Scientist: The target is a flavodoxin-like domain-containing protein from Peptostreptococcaceae.

Target sequence: MKNIVVYKSKYGSTEKYAKWIGEELNCKVSKIGNINIDDLLNYDNIVFGGWLHAGSIKGFKQIYKDIDKLKNKNLIVFSVGLSIMDDKILEEVNKNNFKDTDNIKHFYLRGAFNYKNLTAPDKLMMNMFKMILKRQKEEEMDENTKGMLEAYTTPVDFTDKDSIKPIIDAINIINLQ

Starting binder sequence: MKLIDTLYLSTIDDDGYEWVAYAEIYENDDGTESVTAVLRRVDGDDDDDTKIVYDPDGKSIWLLFPA

Backbone model:
């Protein structure tokens, strides 16, 4: 089976994961802007990666608008964000990006964050979010919230090559069928 | 649900466009708080708007450091 990895990355974490997956599968890796839907028709398995922004997997809409052309293809999606994911958040991301009938596997991967590298509008929203998070009493904050507040001053990199293994396993299972 | 506070921030990006972030903070009937927040470009296209909903009780969906 022929594989392709397609991605949209803003600060580099999604690109890093896309390249690691492409190395493991020994397949083509492309930015979403460098391909069209007709290019994807040459592949059996399509892995799309995008960074999370307000519940949306950025770049995915460019594929999803033509999803009917891909009905006979295996589509796997990964999203990249900084937070510790739980099942409730993952379910909401799935509802925002997919229909139940789409039968798309979605994997969440953790990225990196450096406040000083953000664009001005991203910094503005992050500053707003910081003020909102600080309305909580410190003794009532969960560990996820405390970690997010610390990330404003201490750059973090949670990228982990081993996190791609479930995606690789999913492709290998499909290829054995 | 009752509006109890608002937050407003603005900035200018490297291309000279002004951006605003606006949040509304509500008190729910059970005494918990709910928050909505919007980021948008002043005099720009509306399709660049970002909306975040946050519930400080920790059981609602929240979002999203850009990574």
């Amino acid at each position: 089976m022929k594989n392709i990895v397609v991605y949209k990355s803003k600060y580099g974490s999604t690109e890093k994961y896309a390249k690691w997956i492409g190395e493991e599968l020994n397949c083509k890796v492309s930015k979403i802007g460098n391909i069209n839907i007709d290019d994807l028709l040459n592949y059996d398995n399509i892995v799309f990666g995008g960074w999370l922004h307000a519940g949306s997997i950025k770049g995915f809409k460019q594929i999803y608008k033509d999803i009917d052309k891909l009905k006979n293809k295996n589509l796997i999606v990964f999203s990249v964000g900084l937070s510790i994911m739980d099942d409730k958040i993952l379910e909401e991301v799935n509802k925002n990006n997919f229909k139940d009938t789409d039968n798309i596997k979605h994997f969440y991967l953790r990225g990196a964050f450096n406040y000083k590298n953000l664009t001005a509008p991203d910094k503005l929203m992050m500053n707003m979010f910081k003020m909102i998070l600080k309305r909580q009493k410190e003794e009532e904050m969960d560990e996820n919230t405390k970690g997010m507040l610390e990330a404003y001053t201490t750059p973090v990199d949670f990228t982990d090559k081993d996190s791609i293994k479930p995606i690789i396993d999913a492709i290998n299972i499909i290829n054995l069928q | 649900m009752k509006l109890i506070d608002t937050l407003y921030l603005s900035t200018i990006d490297d291309d000279g466009y002004e951006w605003v972030a606006y949040a509304e903070i509500y008190e729910n009937d059970d005494g918990t708080e709910s928050v909505t927040a919007v980021l948008r470009r002043v005099d720009g296209d509306d399709d660049d708007d970002t909306k975040i909903v946050y519930d400080p009780d920790g059981k609602s969906i929240w979002l999203l450091f850009p990574a």

Colleague: All the structures and outcomes here are computed predictions, and none has been tested experimentally.

Scientist: What does L7I+Y8F+L9F+K59A do to the starting binder?

Colleague: Computed binding goes down sharply, so the starting design stays. On the binder's first strand, Ile7 keeps the target's Met128 but loses Met131, and Phe9 loses the target's Asn127. Phe8 makes no lasting contact, while Ala59 in the binder's helix picks up the target's Glu92. The reshaped strand may fit the target's helix less well, but no single change can be blamed.

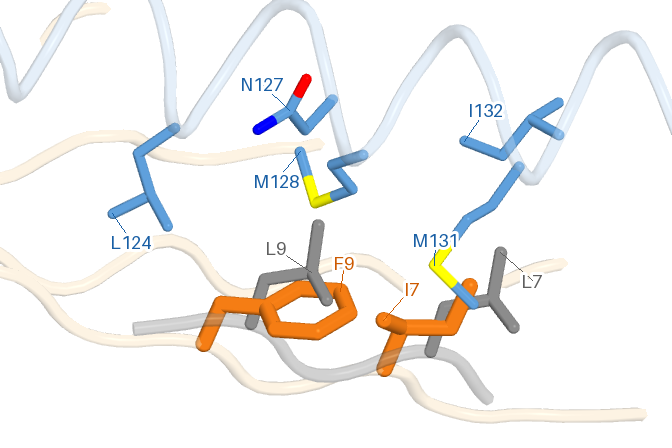
L9F and L7I beside target Leu124, Asn127, Met128, Met131 and Ile132, with old side chains gray, new ones orange and target residues blue. Dashes in these pictures mark polar contacts in a single prediction; a bond that most other predictions lack is treated as absent in the text.

Scientist: How about D13Y+V20S+L39F+F65L?

Colleague: It scores far below the starting design and is dropped. The model cannot place this mutant reliably, so only the old contacts offer clues. Binder Asp13 and Val20 only graze the target, whereas Leu39 rests against target Pro121 and Met125, and Phe65 sits among target Leu82, Phe113, Met126, Met148 and Tyr152. Leucine may fill that hydrophobic pocket less well than an aromatic ring.

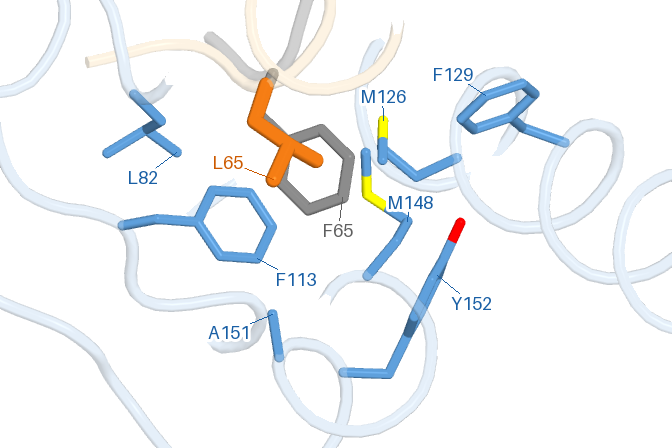
F65L with target Leu82, Phe113, Met126, Met148 and Tyr152.

Scientist: And G58P, in the loop before the binder's helix?

Colleague: It scores about level with the start and is not kept. Gly58 has no stable partner, and proline merely brushes the target's Asn144 and Met148, while binder Pro66 loses target Trp51. The loop seems to tolerate a stiffer residue without profiting from it.

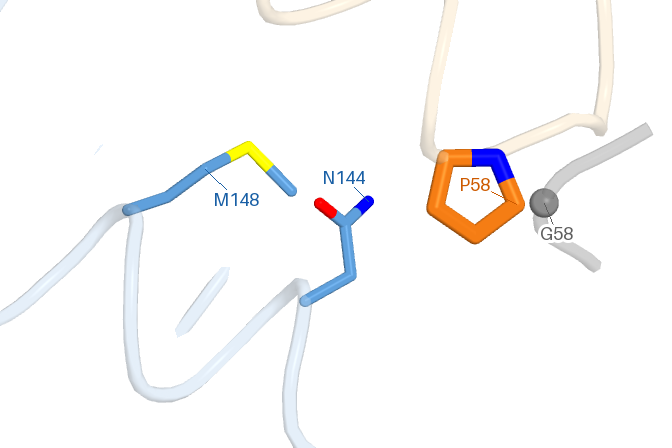
G58P near target Asn144 and Met148, with the old binder laid onto the new pose.

Scientist: What happens with V38T+D49S+I61M+A67S?

Colleague: The calculation favors it, and it becomes the best design so far. At the binder's tip, Ser67 keeps alanine's backbone hydrogen bond to target Ser13, and trades contacts with Gly81 and Gly111 for hydroxyl hydrogen bonds to Ser13 and the backbone of Ala112. In the helix, Met61 reaches the target's Phe129 and Met148, where isoleucine has no steady partner. Binder Gly58 also gains a backbone hydrogen bond to target Asn144, and Trp62 meets target Ala151. Thr38 and Ser49 contact little or nothing, so positions 61 and 67 are the likelier contributors, though neither is isolated.

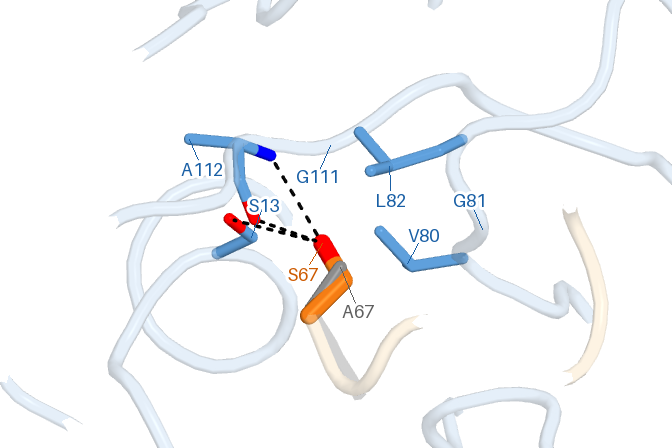
A67S among target Ser13, Val80, Gly81, Leu82, Gly111 and Ala112.

Scientist: With those changes carried forward, what does I52Y do?

Colleague: Computed binding hardly moves, and isoleucine stays. On the binder's fourth strand, Ile52 only skims the target's Met125, and tyrosine finds no lasting contact at all. Binder Pro66 also loses target Leu118. The larger ring apparently adds nothing useful here.

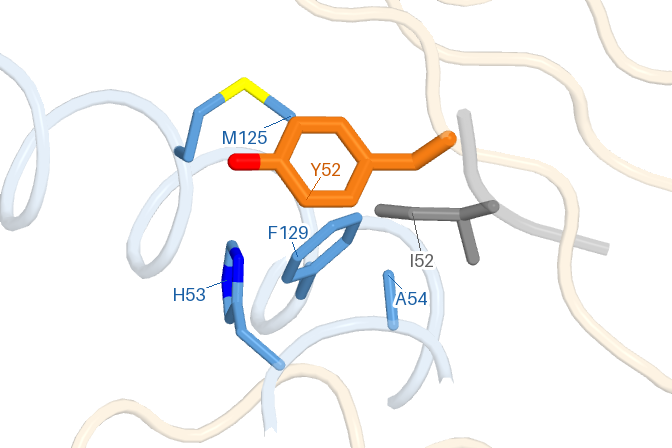
I52Y with target His53, Ala54, Met125 and Phe129.

Scientist: How does G58P fare in this design?

Colleague: It is about as likely to bind, by the model, so glycine remains. Proline preserves the backbone hydrogen bond to the target's Asn144 and lays its ring against that residue, while binder Ala21 gains target Met128. These extra contacts bring no clear predicted benefit.

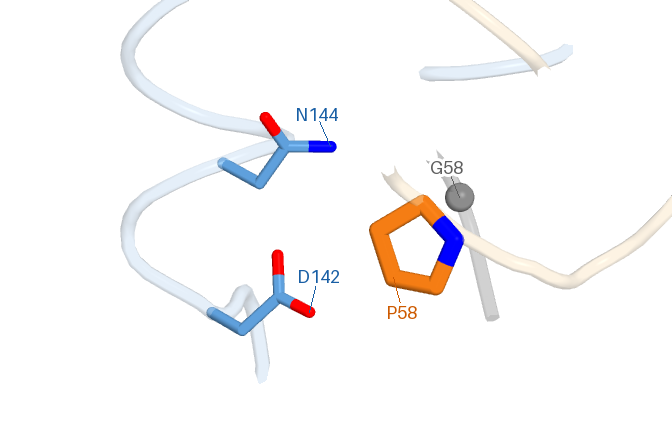
G58P beside target Asp142 and Asn144.

Scientist: What about I25V, on the second strand?

Colleague: The calculation has no real preference, and Ile25 is retained. Both side chains lie against the target's Arg135, so the extra carbon of isoleucine seems dispensable. Elsewhere, binder Ala21 gains target Met128, Leu64 loses its backbone hydrogen bond to target His53, and Pro66 loses target Leu118.

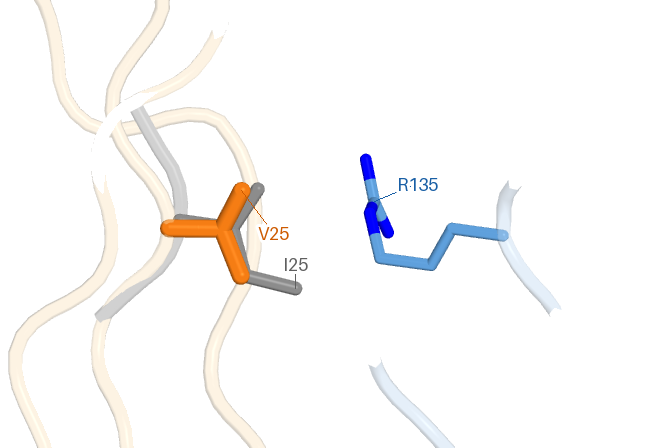
I25V next to target Arg135.

Scientist: And E33V+L64Y+P66N+S67A?

Colleague: That mutant is expected to be a weaker binder and is set aside. Val33 cannot form glutamate's salt bridge with the target's Arg135. Binder Pro66 nestles among target Tyr11, Trp51, Phe113, Leu118 and Met126, but polar Asn66 lies against Gly81 and Leu82 instead. Ala67 bonds to target Gly12 and Ser13 through its backbone alone, and Tyr64 gives up target Phe129 and the hydrogen bond to His53. The binder's hydrogen bonds to target Asn144 and Ala54 go too. Any of these losses could contribute.

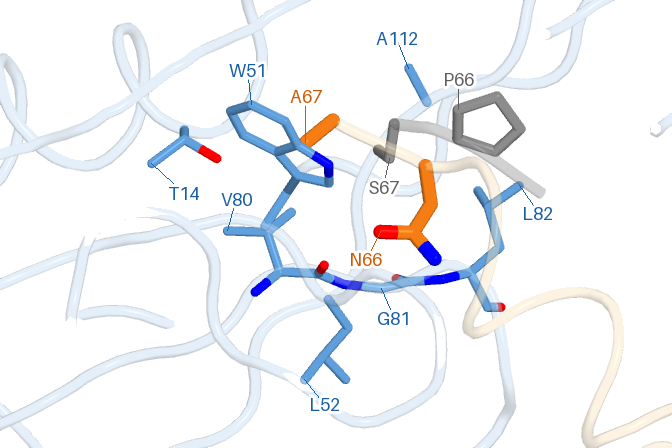
S67A and P66N with target Trp51, Val80, Gly81, Leu82 and Ala112.

Scientist: What does Y54F do on the fourth strand?

Colleague: Computed binding goes up, making this the best design so far. Binder Tyr54 has no steady contact in the preceding design, whereas Phe54 settles against the target's Phe129 and Ile132. Nearby, binder Ile52 gains target Ala54 and Phe129. Only a hydroxyl is removed, which suggests that a wholly nonpolar ring sits more easily on this greasy patch. The gain comes despite losing binder Asp5's salt bridge to target Arg135 and backbone hydrogen bonds to target Asn144 and His53.

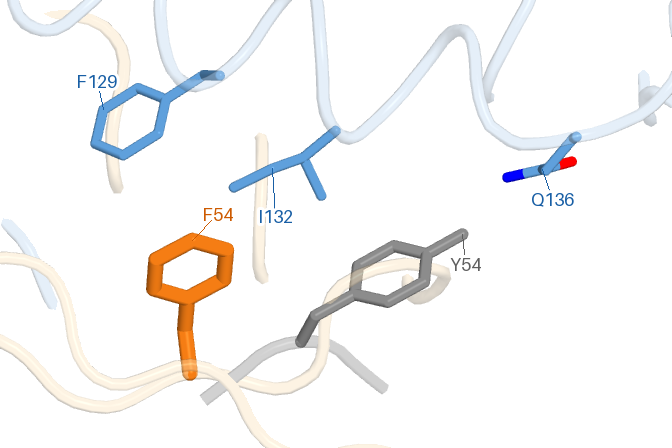
Y54F beside target Phe129, Ile132 and Gln136.

Scientist: Keeping Phe54, what about A23W?

Colleague: It scores below the best design so far, so alanine stays. On the second strand, Ala23 touches the target's Met128, and tryptophan extends to Met131 and Ile132 as well. However, binder Leu7 loses target Met128 and Ile132, and Leu9 loses target Asn127. The bulky ring probably gets its contacts by displacing its neighbors.

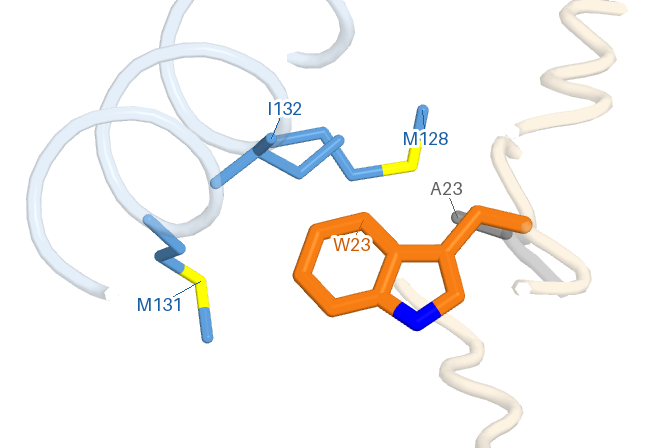
A23W with target Met128, Met131 and Ile132.

Scientist: How does D13S+E33R+T38D+L39A compare?

Colleague: It is disfavored by the calculation and goes no further. Arg33 replaces the salt bridge to the target's Arg135 with a like charge, and Ala39 is too short to cover target Pro121 and Met125 as leucine does. Binder positions 13 and 38 remain marginal. Although binder Asp5 regains its bridge to Arg135, Phe54 loses target Ile132 and Ser67 loses a hydrogen bond to target Ser13. The charge reversal and the lost hydrophobic cover are both plausible causes.

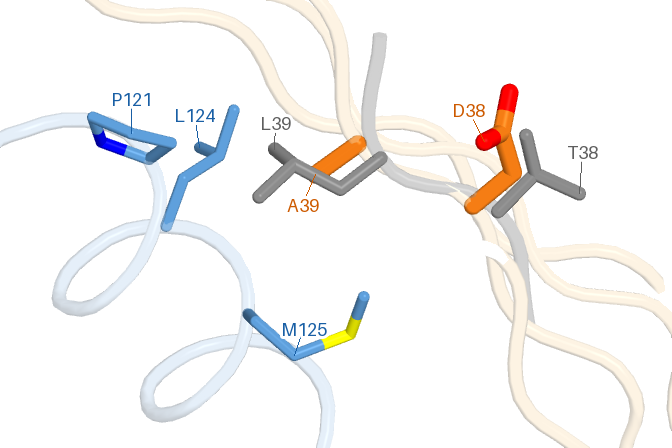
L39A and T38D near target Pro121, Leu124 and Met125.

Scientist: What does I52Y do now that Phe54 is beside it?

Colleague: The two designs score about alike, and Ile52 stays. Tyrosine keeps isoleucine's contacts with the target's Ala54, Met125 and Phe129, and adds a hydrogen bond to His53. Meanwhile, binder Ala37 loses target Met125, and Leu63 loses target Leu52 and its backbone bond to Ala54. The gain and the losses may cancel.

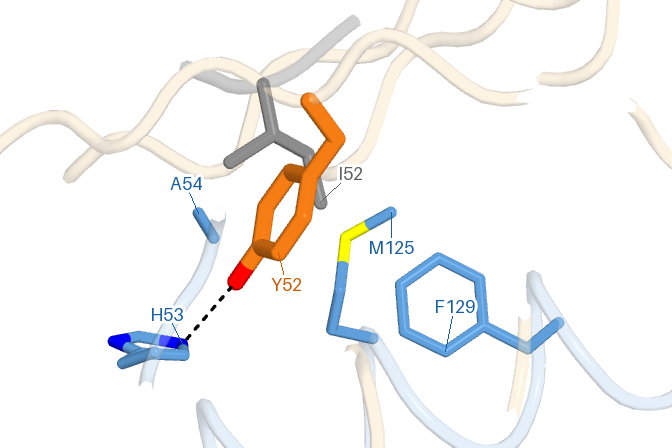
I52Y among target His53, Ala54, Met125 and Phe129.

Scientist: And A37R+D57E+L63N+F65G?

Colleague: This mutant is far less likely to bind, by the model, and is discarded. Gly65 has no side chain to fill the target pocket around Phe113, Met126 and Tyr152. Asn63 keeps target Leu52 but loses Ile89 and the backbone bond to Ala54. Arg37 still meets target Met125, though it brings a charge to a nonpolar surface, and Glu57 stays peripheral. Both mutants that replace Phe65 fall steeply, which points to that ring as an anchor, although each carries other changes.

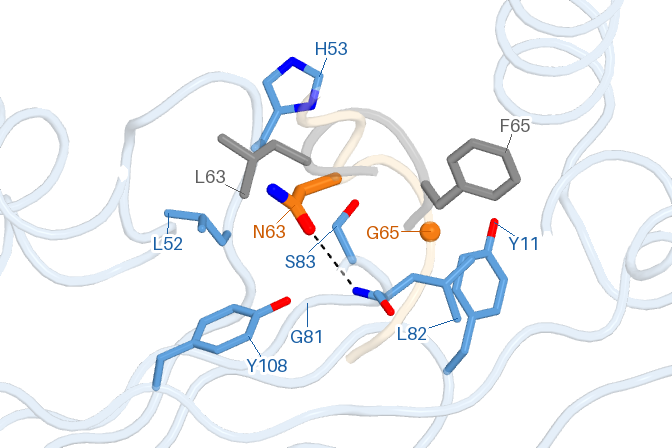
L63N and F65G with target Tyr11, Leu52, His53, Leu82 and Ser83.

Scientist: What comes of L9D, on the first strand?

Colleague: Computed binding is essentially unchanged, and leucine is kept. Binder Leu9 spans the target's Leu124, Asn127, Met128 and Met131, while aspartate reaches only Leu124. Binder Ile52 also loses target Met125. The contacts do not explain why this costs so little.

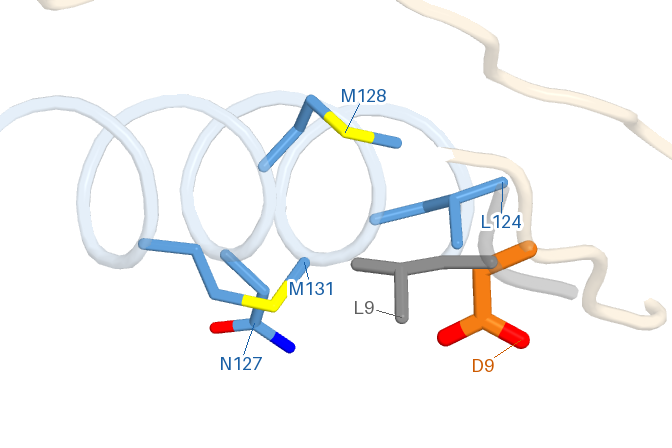
L9D beside target Leu124, Asn127, Met128 and Met131.

Scientist: How about S10I+K59H+L64H+S67T?

Colleague: It scores on a par with the best design so far and is not adopted. His59 exchanges lysine's salt bridge to the target's Asp86 for a hydrogen bond to Asn144. His64 keeps leucine's contacts with target Ala54 and Phe129, and position 10 still only grazes target Leu124. Thr67 loses serine's side-chain hydrogen bonds, but holds target Ser13 through its backbone and fits against Gly81, Leu82, Gly111 and Ala112. These look like roughly even trades.

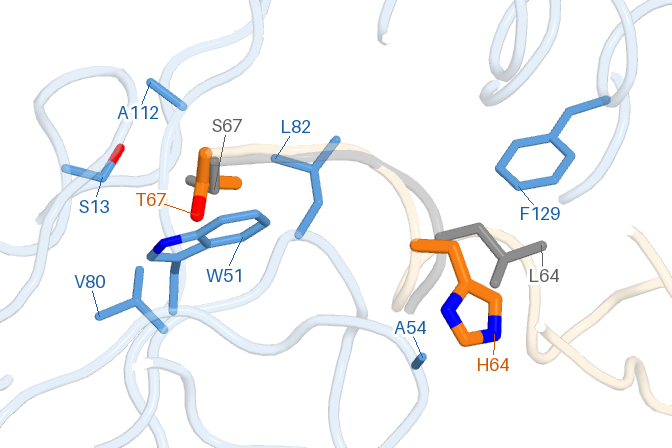
S67T and L64H with target Ser13, Ala54, Leu82, Ala112 and Phe129.

Scientist: What is the prediction for E33W+L39M+L64M+S67N?

Colleague: A weaker binder is expected, so none of it carries forward. Both methionines keep the partners of the leucines they replace. Trp33 leans on the target's Arg135 without a salt bridge, though binder Asp5 forms one. Asn67 bonds to the backbone of target Val80 in place of Ser13 and Ala112, perhaps because it is too long for serine's niche. Binder Ile52 also loses target Met125 and Phe129, and Phe54 loses target Ile132, so the cause may be spread out.

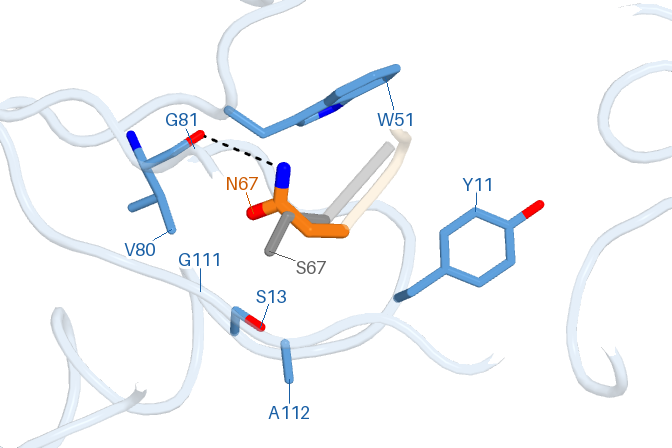
S67N among target Tyr11, Ser13, Trp51, Val80 and Ala112.

Scientist: And L9Q?

Colleague: It is neither favored nor disfavored, and Leu9 remains. Of leucine's partners on the target, glutamine keeps only Met131. Together with the aspartate result, this suggests that binder position 9 matters less than its broad contact implies.

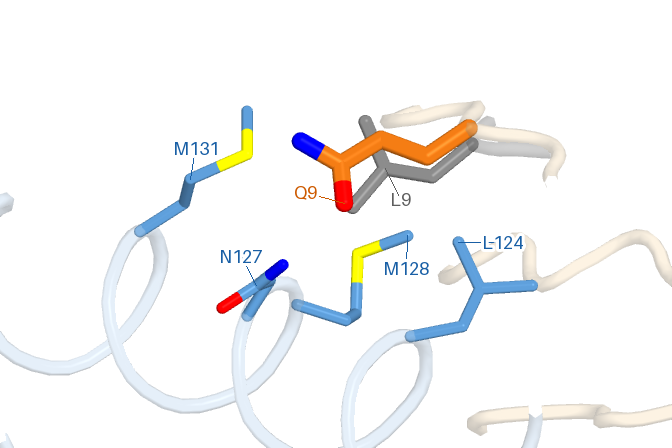
L9Q near target Leu124, Asn127, Met128 and Met131.

Scientist: What does F54E do?

Colleague: Computed binding goes down, and phenylalanine stays. Glutamate holds neither Phe129 nor Ile132 on the target. Binder Ile52 also loses target Ala54, and Ser67 loses a hydrogen bond to target Ser13, although Asp5 regains its bridge to target Arg135. Since phenylalanine scores above both tyrosine and glutamate, this patch appears to prefer a side chain with no polar group.

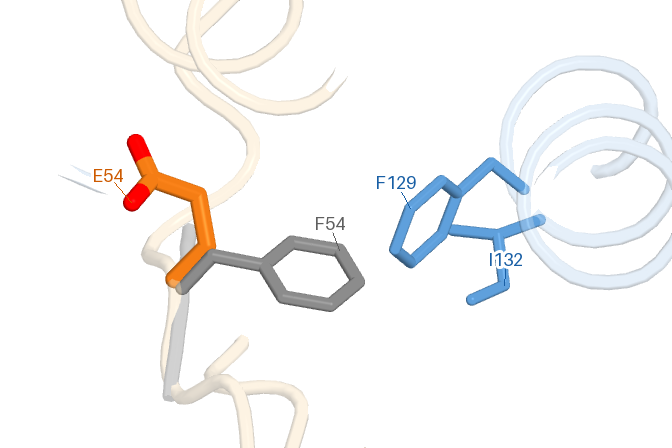
F54E beside target Phe129 and Ile132.

Scientist: Which design is best overall?

Colleague: The one carrying V38T+D49S+Y54F+I61M+A67S. It scores above the start, and its interface is predicted with confidence.

Final sequence: MKLIDTLYLSTIDDDGYEWVAYAEIYENDDGTESVTATLRRVDGDDDDSTKIVFDPDGKSMWLLFPS

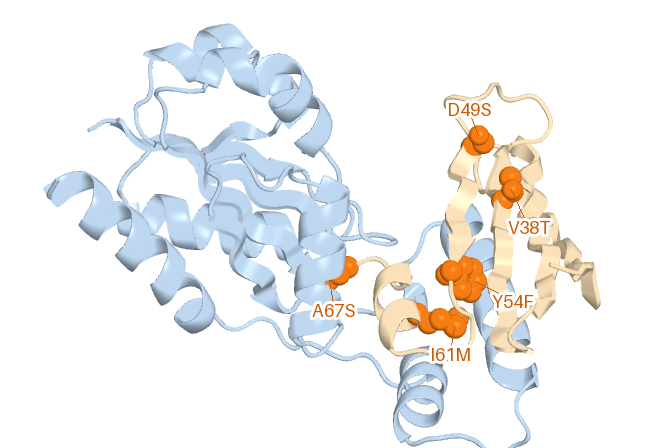
The whole final complex, with the target pale blue, the binder pale orange and side chains that differ from the start as orange spheres.

Scientist: So what does this target want from a binder?

Colleague: The predictions favor a nonpolar sheet face against the target's helix from Pro121 to Ile132. The clearest evidence is for phenylalanine at binder position 54 and a small residue at 23, since single changes test both. Binder Leu7, Leu39 and Ile52 extend that face, and Glu33 pairs with target Arg135 at its edge.

They also favor hydrophobic Met61, Trp62 and Leu63 in the binder's helix, followed by Phe65 and Pro66 in the target's aromatic pockets and a small hydroxyl-bearing residue at 67, near target Ser13. That advice is less certain, because it rests on contacts and combined changes. Binder positions 9, 25, 52 and 58 accept the alternatives tried without improving.

By the model, the things to avoid are a polar group at binder position 54 and bulk at 23, and probably also replacing Phe65 or Pro66, shrinking Leu39 or removing the negative charge at 33. An added contact is not enough to raise computed binding, particularly when neighboring residues lose theirs.